# Mutating an antibody Fv against a bacterial Smr domain

The target is a bacterial Smr domain-containing protein, and the sequence used may be just one domain of it.

Target: MDLHTFAPRDLPDVVRDYLEECVTHGFREVRLIHGRGTGTQRRIVRSVLTGNPLVESFADAPPERGGWGATVVRLREGPHTAHKDR

The site lies mainly near its N-terminus, combining loop residues such as Met1, Asp2, His4 and Phe6 with a helical face running from Asp13 to His25. The binder is an antibody Fv.

Starting design: VH: EVQLQESGTELVKPGASVKISCKASGYNSPFDTDHWVKQRPEQGLEWIGYIFYKRGTAKYNEKFKVKATLTADQSSSTAYMQLNSLTSEDSAVYFCKRQIFLFDDLEYWGQGTTLTVSS VL: DIELTQSPSSLSASLGGKVTITCKASQDKDSTYGWYQHKPGKGPRLLIHYVSEQQPGIPSRFRGSGSGRDYSFSISNLEGGDIATYYCLQSGETNTFGGGTKLEIK

The two are predicted to dock like this:
């Protein structure tokens, strides 16, 4: 997901809403593209991910998928759809 | 493939309002944004704002915050831009752009709507 | 708000040649930069996003680079189909287009 099209102040809500939609659609892994600039957007994104109950883990993308300019997020399944993942 | 269809060419009088539509076919998701762009002859492109379907929230370029109102109907996959208190400065081509996030991280553009404001 | 100064405003070049267009932001803010092609009667087309990444189906002869406030875009091996107006876009808290560059090919 490209995050640059949104205002930085909206990123926490946009990221939260995106993760909810991804879980609803059964996605288990997503990539959030925030860029390599000053690192402010990366920091905002990773702060939101740390606090989000839908997030199992996250890390920098592999070099071929954006490196530290993108974050790969692994999502938890919901209680009724993901009994085996915990 | 996603296709965006804008409402047709509009000829309007100064002081009136107009509502331009942008409908997507072949795709419908609440997690999209529609952006609106103004093109005047010899002045290039200006970003007006976006609307986020999921929350019904809009953000505006400060220049257009009073001029434009963005709305959307997710069930019909249609976004609307209302332009108020029209003047000759509002005569332009208006493009919509749909940014898609869930399945593809892509964008699609409408064909443009020509608005002519004349007395 | 950010002003985005795109240079030059017009270009003329030969088939098979190379052109370079620059974009300079008034401020260094957390944002990214993309490059659009716009032909009359069509919607704009995104060529480059995230400063340097080609969109799917865009040939590598379209290239972007830059950092901070200074960004550039080049087209090599120019073809007749490249006749268009090109715009840089800064995306961040607000979105701002550059003034555009009209490319002619002789």
């Amino acid at each position: 997901m490209d995050l640059h099209t949104f205002a930085p102040r909206d990123l926490p809500d946009v990221v939260r809403d995106y993760l909810e939609e991804c879980v609803t659609h059964g996605f288990r892994e997503v990539r959030l593209i925030h860029g390599r600039g000053t690192g402010t957007q990366r920091r905002i994104v990773r702060s939101v991910l740390t606090g989000n109950p839908l997030v199992e883990s996250f890390a920098d993308a592999p070099p071929e998928r954006g490196g530290w300019g993108a974050t790969v997020v692994r999502l938890r399944e919901g209680p009724h759809t993901a009994h085996k993942d915990r | 493939e996603v296709q965006l269809q804008e409402s047709g060419t509009e000829l309007v009088k100064p002081g009136a309002s107009v509502k331009i539509s942008c409908k997507a076919s072949g795709y419908n998701s609440p997690f999209d944004t529609d952006h609106w762009v103004k093109q005047r002859p010899e002045q290039g492109l200006e970003w007006i704002g976006y609307i986020f379907y999921k929350r019904g929230t809009a953000k505006y370029n400060e220049k257009f915050k009073v001029k434009a109102t963005l709305t959307a109907d997710q069930s019909s996959s249609t976004a609307y831009m209302q332009l108020n208190s029209l003047t000759s400065e509002d005569s332009a081509v208006y493009f919509c752009k749909r940014q898609i996030f869930l399945f593809d991280d892509l964008e699609y553009w409408g064909q443009g709507t020509t608005l002519t404001v004349s007395s | 708000d950010i002003e985005l100064t795109q240079s030059p405003s017009s270009l003329s070049a030969s088939l098979g040649g190379k052109v370079t267009i620059t974009c300079k932001a008034s401020q260094d803010k957390d944002s990214t930069y993309g490059w659009y092609q716009h032909k009359p009667g069509k919607g704009p087309r995104l060529l480059i996003h995230y400063v340097s990444e080609q969109q799917p189906g865009i040939p590598s002869r379209f290239r972007g680079s830059g950092s901070g406030r200074d960004y550039s875009f080049s087209i090599s091996n120019l073809e007749g189909g490249d006749i268009a107006t090109y715009y840089c876009l800064q995306s961040g808290e607000t979105n701002t287009f550059g003034g555009g560059t009209k490319l002619e090919i002789k």

The prefixes H: and L: mark the heavy and light chains, each numbered sequentially, and unprefixed residues belong to the target. All structures and binding outcomes here are predictions, with no measurements behind them. Each variant is made from and compared with the working design, the best one so far.

## L:Tyr50Lys

This variant is predicted to bind worse. In CDR-L2, the tyrosine rests against Asp2 and Ile33. With lysine the complex cannot be modelled reliably, so the cause is uncertain.

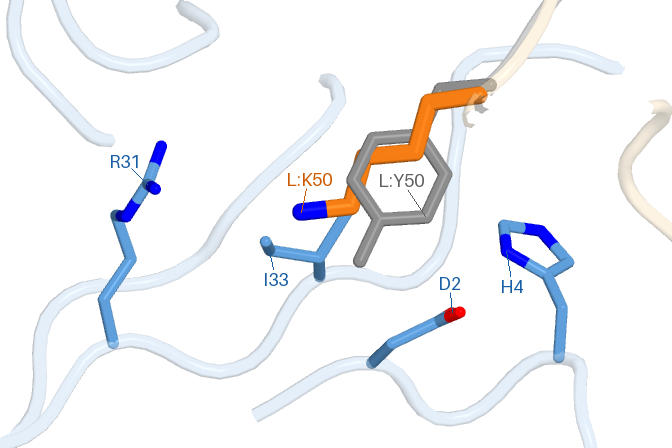
L:Tyr50Lys laid onto the earlier pose near Asp2 and Ile33, with the old side chain gray, the new one orange and target residues blue. The close-ups each come from a single predicted structure, whose polar contacts are dashed; the description keeps to bonds found in a majority of the models.

## H:Phe31Trp

The predicted effect is neutral. This CDR-H1 phenylalanine contacts Met1, Asp17, Tyr18 and Glu21, while the bulkier tryptophan keeps only Asp17 and Glu21. New contacts from L:Asp30 to Arg36 and Gly39 may compensate.

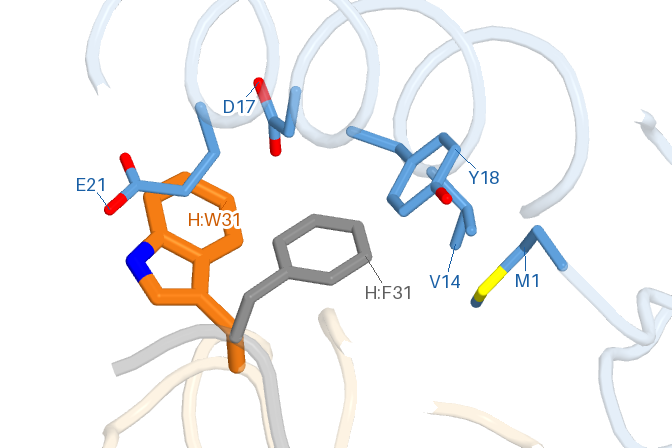
H:Phe31Trp with Met1, Asp17, Tyr18 and Glu21.

## H:Phe101His

Histidine at this CDR-H3 position is predicted to bind better. Both rings lie against Met1 and Phe6, so the contacts do not explain the gain, though a smaller, more polar ring may suit the spot. The mutation enters the working design.

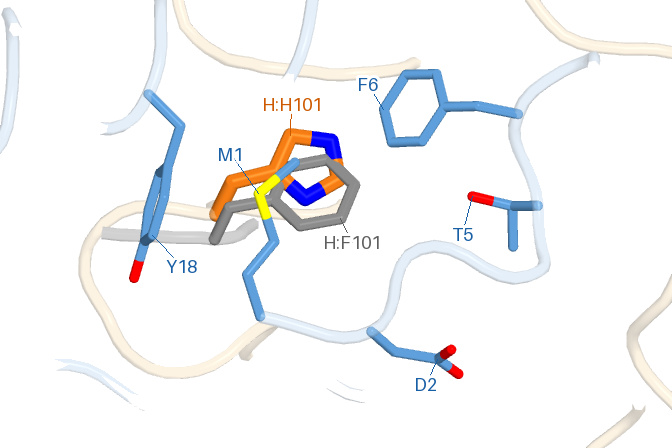
H:Phe101His beside Met1 and Phe6.

## H:Tyr50Phe and H:Leu102Gly

Together these have a negative predicted effect. In CDR-H2, removing the tyrosine hydroxyl removes a hydrogen bond to the Ala7 backbone, and contact with Phe6 goes too. In CDR-H3, leucine covers Tyr18, Glu21 and His25, whereas glycine only grazes Met1 and Tyr18. Either loss could be responsible.

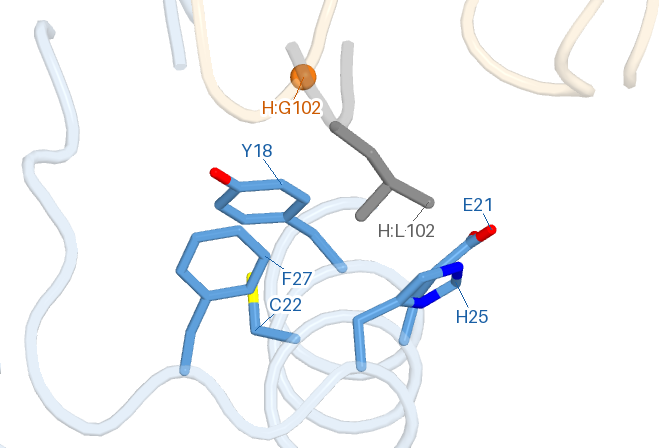
H:Leu102Gly opposite Tyr18, Glu21 and His25.

## L:Asp30Pro and L:Tyr50Ala

Predicted binding is about unchanged. The CDR-L1 aspartate hydrogen-bonds along the backbone from Thr38 to Gln41, while proline merely brushes His4. Alanine keeps only a faint contact with Ile33. These light-chain contacts seem dispensable, or are offset as H:Thr33 meets Phe6 and H:His101 meets Thr5.

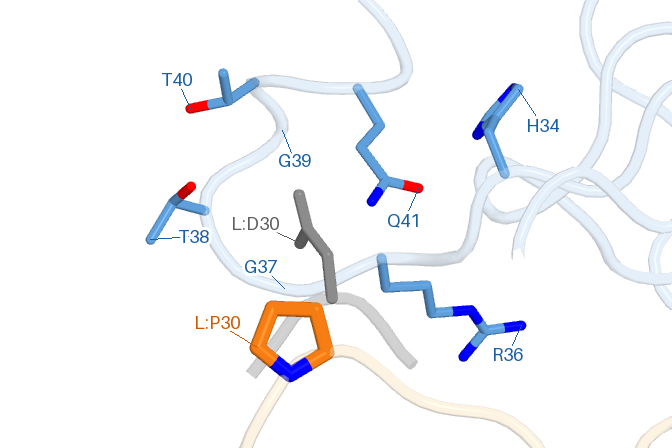
L:Asp30Pro by the stretch from Gly37 to Gln41.

## H:Leu102Lys and L:Glu53Gln

This pair is predicted to bind far worse. Lysine puts a charge where leucine lay against Tyr18, Glu21 and His25, and glutamine removes the charge behind a CDR-L2 salt bridge to Arg31. No dependable structure emerges, and the two effects cannot be separated.

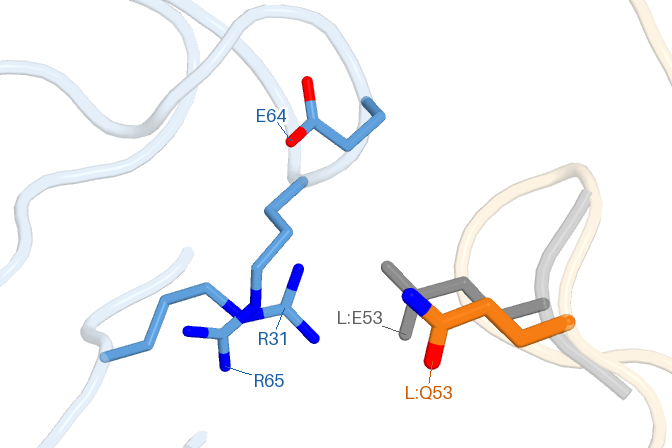
L:Glu53Gln laid onto the earlier pose, with Arg31, Glu64 and Arg65.

## H:Thr57Lys

The predicted effect is negligible. This CDR-H2 threonine has no lasting target contact. Lysine reaches Asp10 for a salt bridge but also approaches the positive Arg9, so attraction and repulsion may cancel.

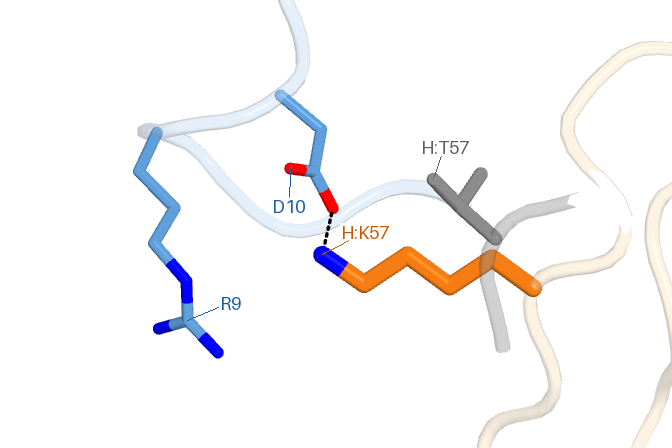
H:Thr57Lys near Arg9 and Asp10.

## H:Lys54Asn and L:Ser31Tyr

The variant is predicted to bind about as well as the working design. In CDR-H2, asparagine retains the contact with Asp17 but loses the salt bridge to Glu21, while H:Lys59 gains a hydrogen bond to the Thr5 backbone. In CDR-L1, serine skims His4 and Gly35, and tyrosine only His4. The salt bridge appears inessential.

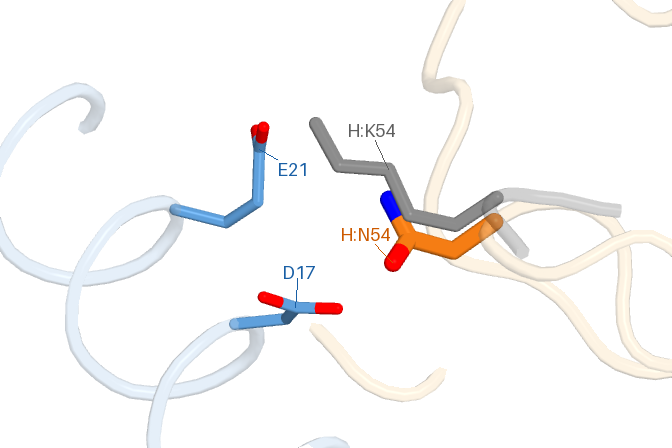
H:Lys54Asn with Asp17 and Glu21.

## H:Leu102His and H:Asp104Ile

Here the predicted effect is negative. Histidine reduces leucine's broad contact to a light touch on Glu21, and isoleucine gives up the aspartate's marginal contact with Met1. The larger loss is at H:102, making it the likelier cause.

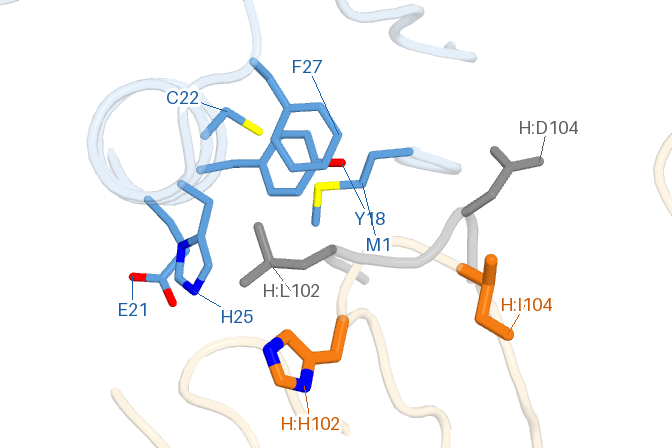
H:Leu102His and H:Asp104Ile with Met1, Tyr18, Glu21 and His25.

## H:Leu102Arg

Arginine is predicted to bind far worse. It forms a salt bridge with Glu21 and a backbone hydrogen bond with Tyr18, but leucine's close fit against the helix is gone. As a lone mutation, it suggests that this patch values nonpolar packing above charge pairing.

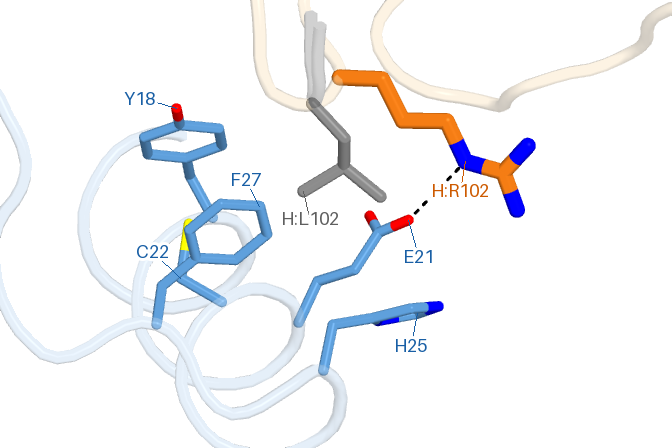
H:Leu102Arg facing Tyr18, Glu21 and His25.

## H:Phe31His and H:Leu102Tyr

The combination is predicted to bind worse. Histidine trades phenylalanine's extensive packing for glancing contacts with Phe6 and Asp17. Tyrosine holds Tyr18 and Glu21, adding Met1 and a hydrogen bond to the Tyr18 backbone, but loses His25. Either mutation may weaken the nonpolar cover over the helix.

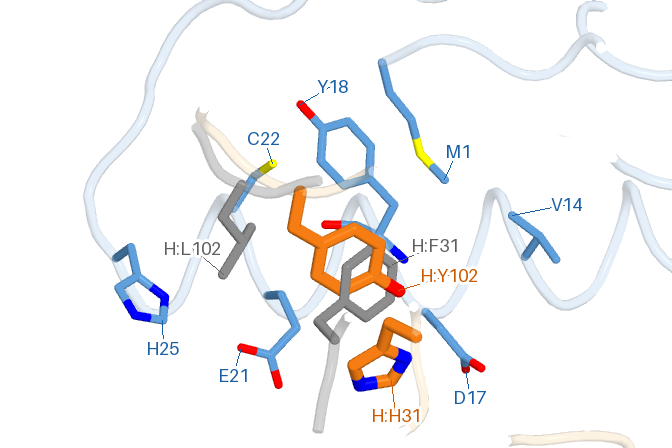
H:Phe31His and H:Leu102Tyr around Met1, Asp17, Tyr18 and Glu21.

## H:Lys54Arg

This mutation leaves predicted binding much the same. Arginine preserves the Asp17 contact and the Glu21 salt bridge, and adds a bridge to Glu20. As with asparagine, the change matters little, perhaps because water competes for these charges.

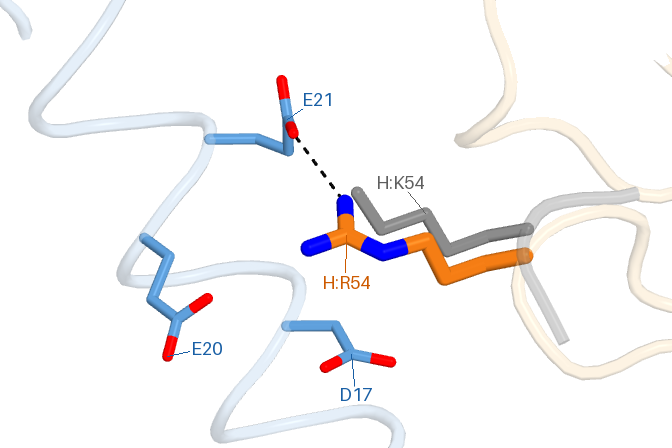
H:Lys54Arg with Asp17, Glu20 and Glu21.

## H:Leu102Pro and L:Ser31Arg

The predicted effect is strongly negative. Proline keeps only Tyr18 among leucine's partners and may distort CDR-H3. Arginine exchanges serine's faint contacts for one with the like-charged Arg36. Earlier results at H:102 point toward the proline, without isolating it.

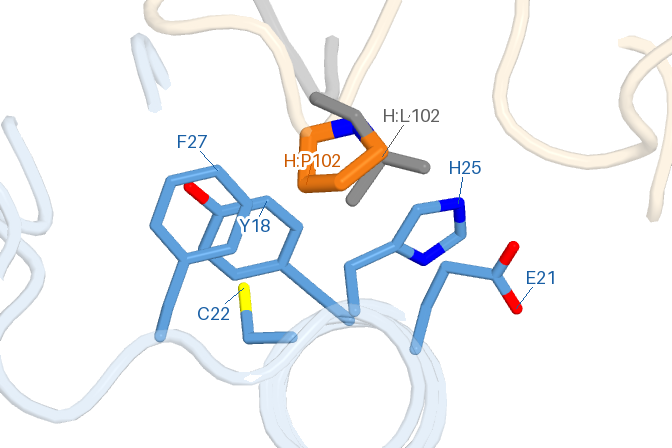
H:Leu102Pro opposite Tyr18, Glu21 and His25.

## L:Ser31Pro

With proline at L:31, the Fv is predicted to bind better. Serine's slight contacts with His4 and Gly35 vanish and proline makes no stable ones, so the benefit is probably indirect, perhaps through the shape of CDR-L1. H:Thr33 and L:Glu93 gain Phe6, H:Phe31 gains Val14 but loses Glu21, and H:Leu102 loses His25. The working design takes on this mutation.

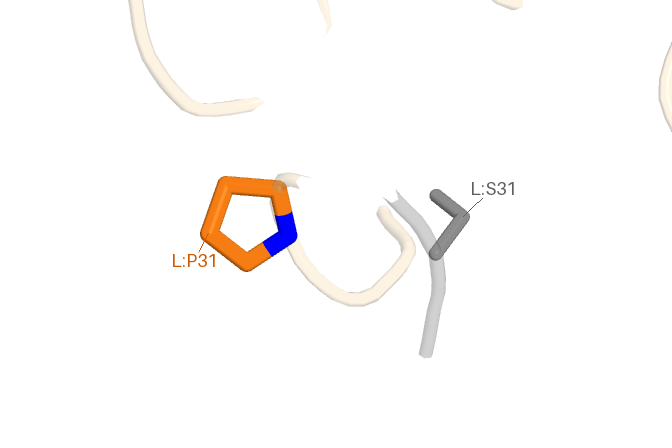
L:Ser31Pro with the old binder laid onto the new pose and no target residue close enough to draw.

## H:Ser29Tyr and L:Ser91Tyr

The predicted effect of this pair is positive. Neither serine holds a target contact, whereas the CDR-H1 tyrosine lies against His25 and the CDR-L3 tyrosine just reaches Asp2. H:Phe31 and H:Lys54 also regain Glu21, and H:Leu102 adds Cys22. The larger rings plausibly extend the interface, though neither can be credited alone. Both are carried forward.

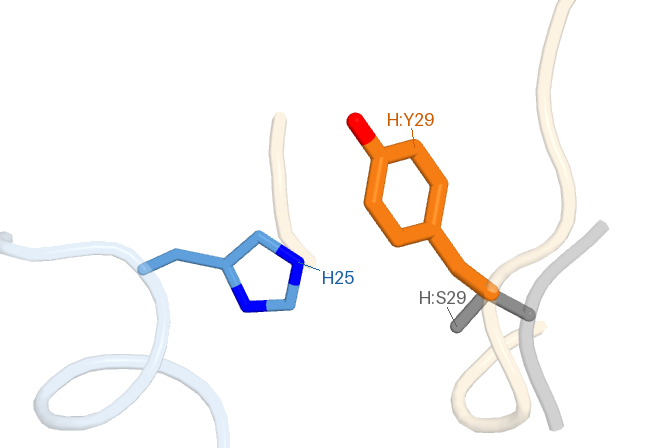
H:Ser29Tyr beside His25.

## H:Leu102Ile and L:Pro31Lys

Predicted binding holds about steady. Leucine now spans Tyr18, Glu21, Cys22, His25 and Phe27, and isoleucine keeps Tyr18, Cys22 and His25, presumably because it is similarly sized and nonpolar. Lysine, replacing a proline clear of the target, approaches the positive Arg36 at no evident net cost.

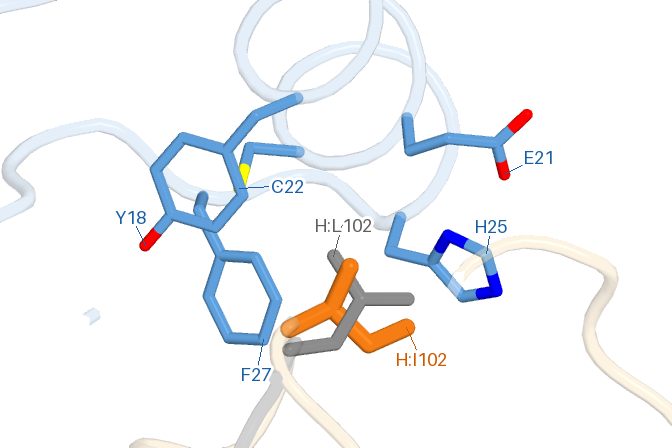
H:Leu102Ile with Tyr18, Cys22, His25 and Phe27.

## H:Pro30Thr and H:Leu102Ile

These mutations have a neutral predicted effect. In CDR-H1, threonine grazes Glu21 just as proline does. Isoleucine this time retains all of leucine's partners, again suggesting that a branched aliphatic side chain fits here.

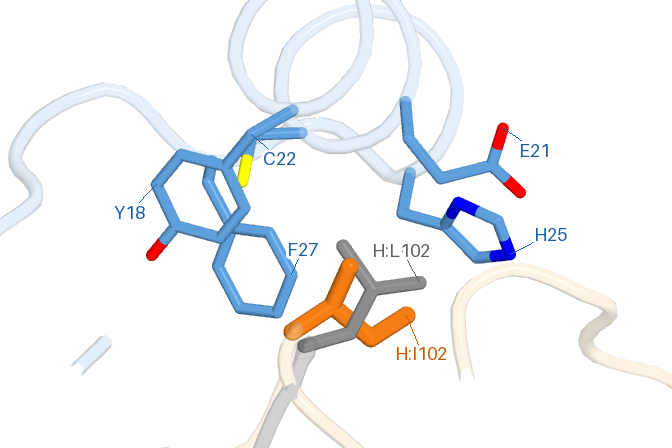
H:Leu102Ile against Tyr18, Glu21, Cys22, His25 and Phe27.

## H:Asp105Leu

Leucine here is predicted to bind worse. The CDR-H3 aspartate sits against Met1 and Asp2 and hydrogen-bonds to the Asp2 backbone. Leucine's side chain cannot form that bond and makes no persistent contact, which likely loosens the hold on the N-terminus. H:Lys54 also loses its salt bridge to Glu21.

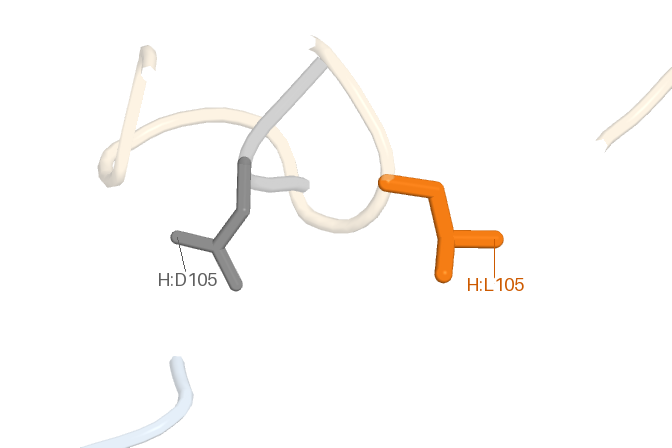
H:Asp105Leu with the old binder laid onto the new pose and no target residue close enough to draw.

## The resulting design

The best design carries H:Ser29Tyr, H:Phe101His, L:Ser31Pro and L:Ser91Tyr. It is predicted to bind far better than the starting Fv, with moderate confidence in the modelled interface.

Final design: VH: EVQLQESGTELVKPGASVKISCKASGYNYPFDTDHWVKQRPEQGLEWIGYIFYKRGTAKYNEKFKVKATLTADQSSSTAYMQLNSLTSEDSAVYFCKRQIHLFDDLEYWGQGTTLTVSS VL: DIELTQSPSSLSASLGGKVTITCKASQDKDPTYGWYQHKPGKGPRLLIHYVSEQQPGIPSRFRGSGSGRDYSFSISNLEGGDIATYYCLQYGETNTFGGGTKLEIK

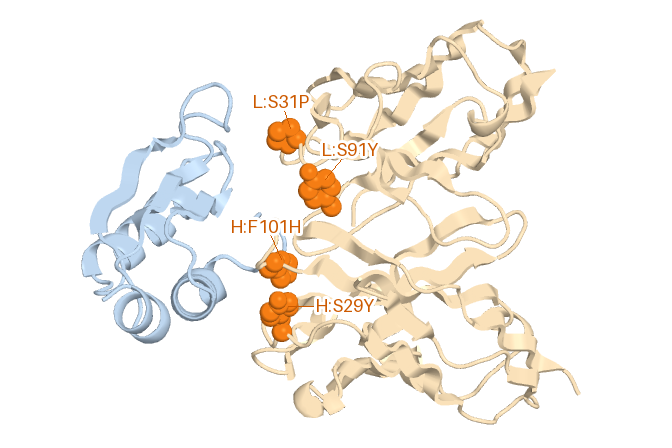
The final complex, with the target pale blue, the binder pale orange and side chains that differ from the start as orange spheres.

## What the target wants

The predictions favor nonpolar cover over the helix. H:102 suits leucine or isoleucine against Tyr18, Cys22 and His25, and H:31 suits a large aromatic, phenylalanine or tryptophan, by Asp17 and Glu21. They also favor tyrosines at H:29 and L:91, tested only together.

Around the N-terminus, the models prefer histidine at H:101 against Met1 and aspartate at H:105 for its hydrogen bond to the Asp2 backbone. H:Thr33, H:Phe52 and L:Glu93 surround Phe6. Proline at L:31 is favored over serine, apparently for indirect reasons.

H:Arg55 pairs with Asp13 and Asp17 but is untested, and extra salt bridges from H:54 or H:57 bring no predicted gain. The predictions argue against lysine at L:50, leucine at H:105 and, above all, arginine at H:102. Lysine, proline, glycine, histidine and tyrosine at H:102 also look unfavorable, although each appears only alongside another mutation.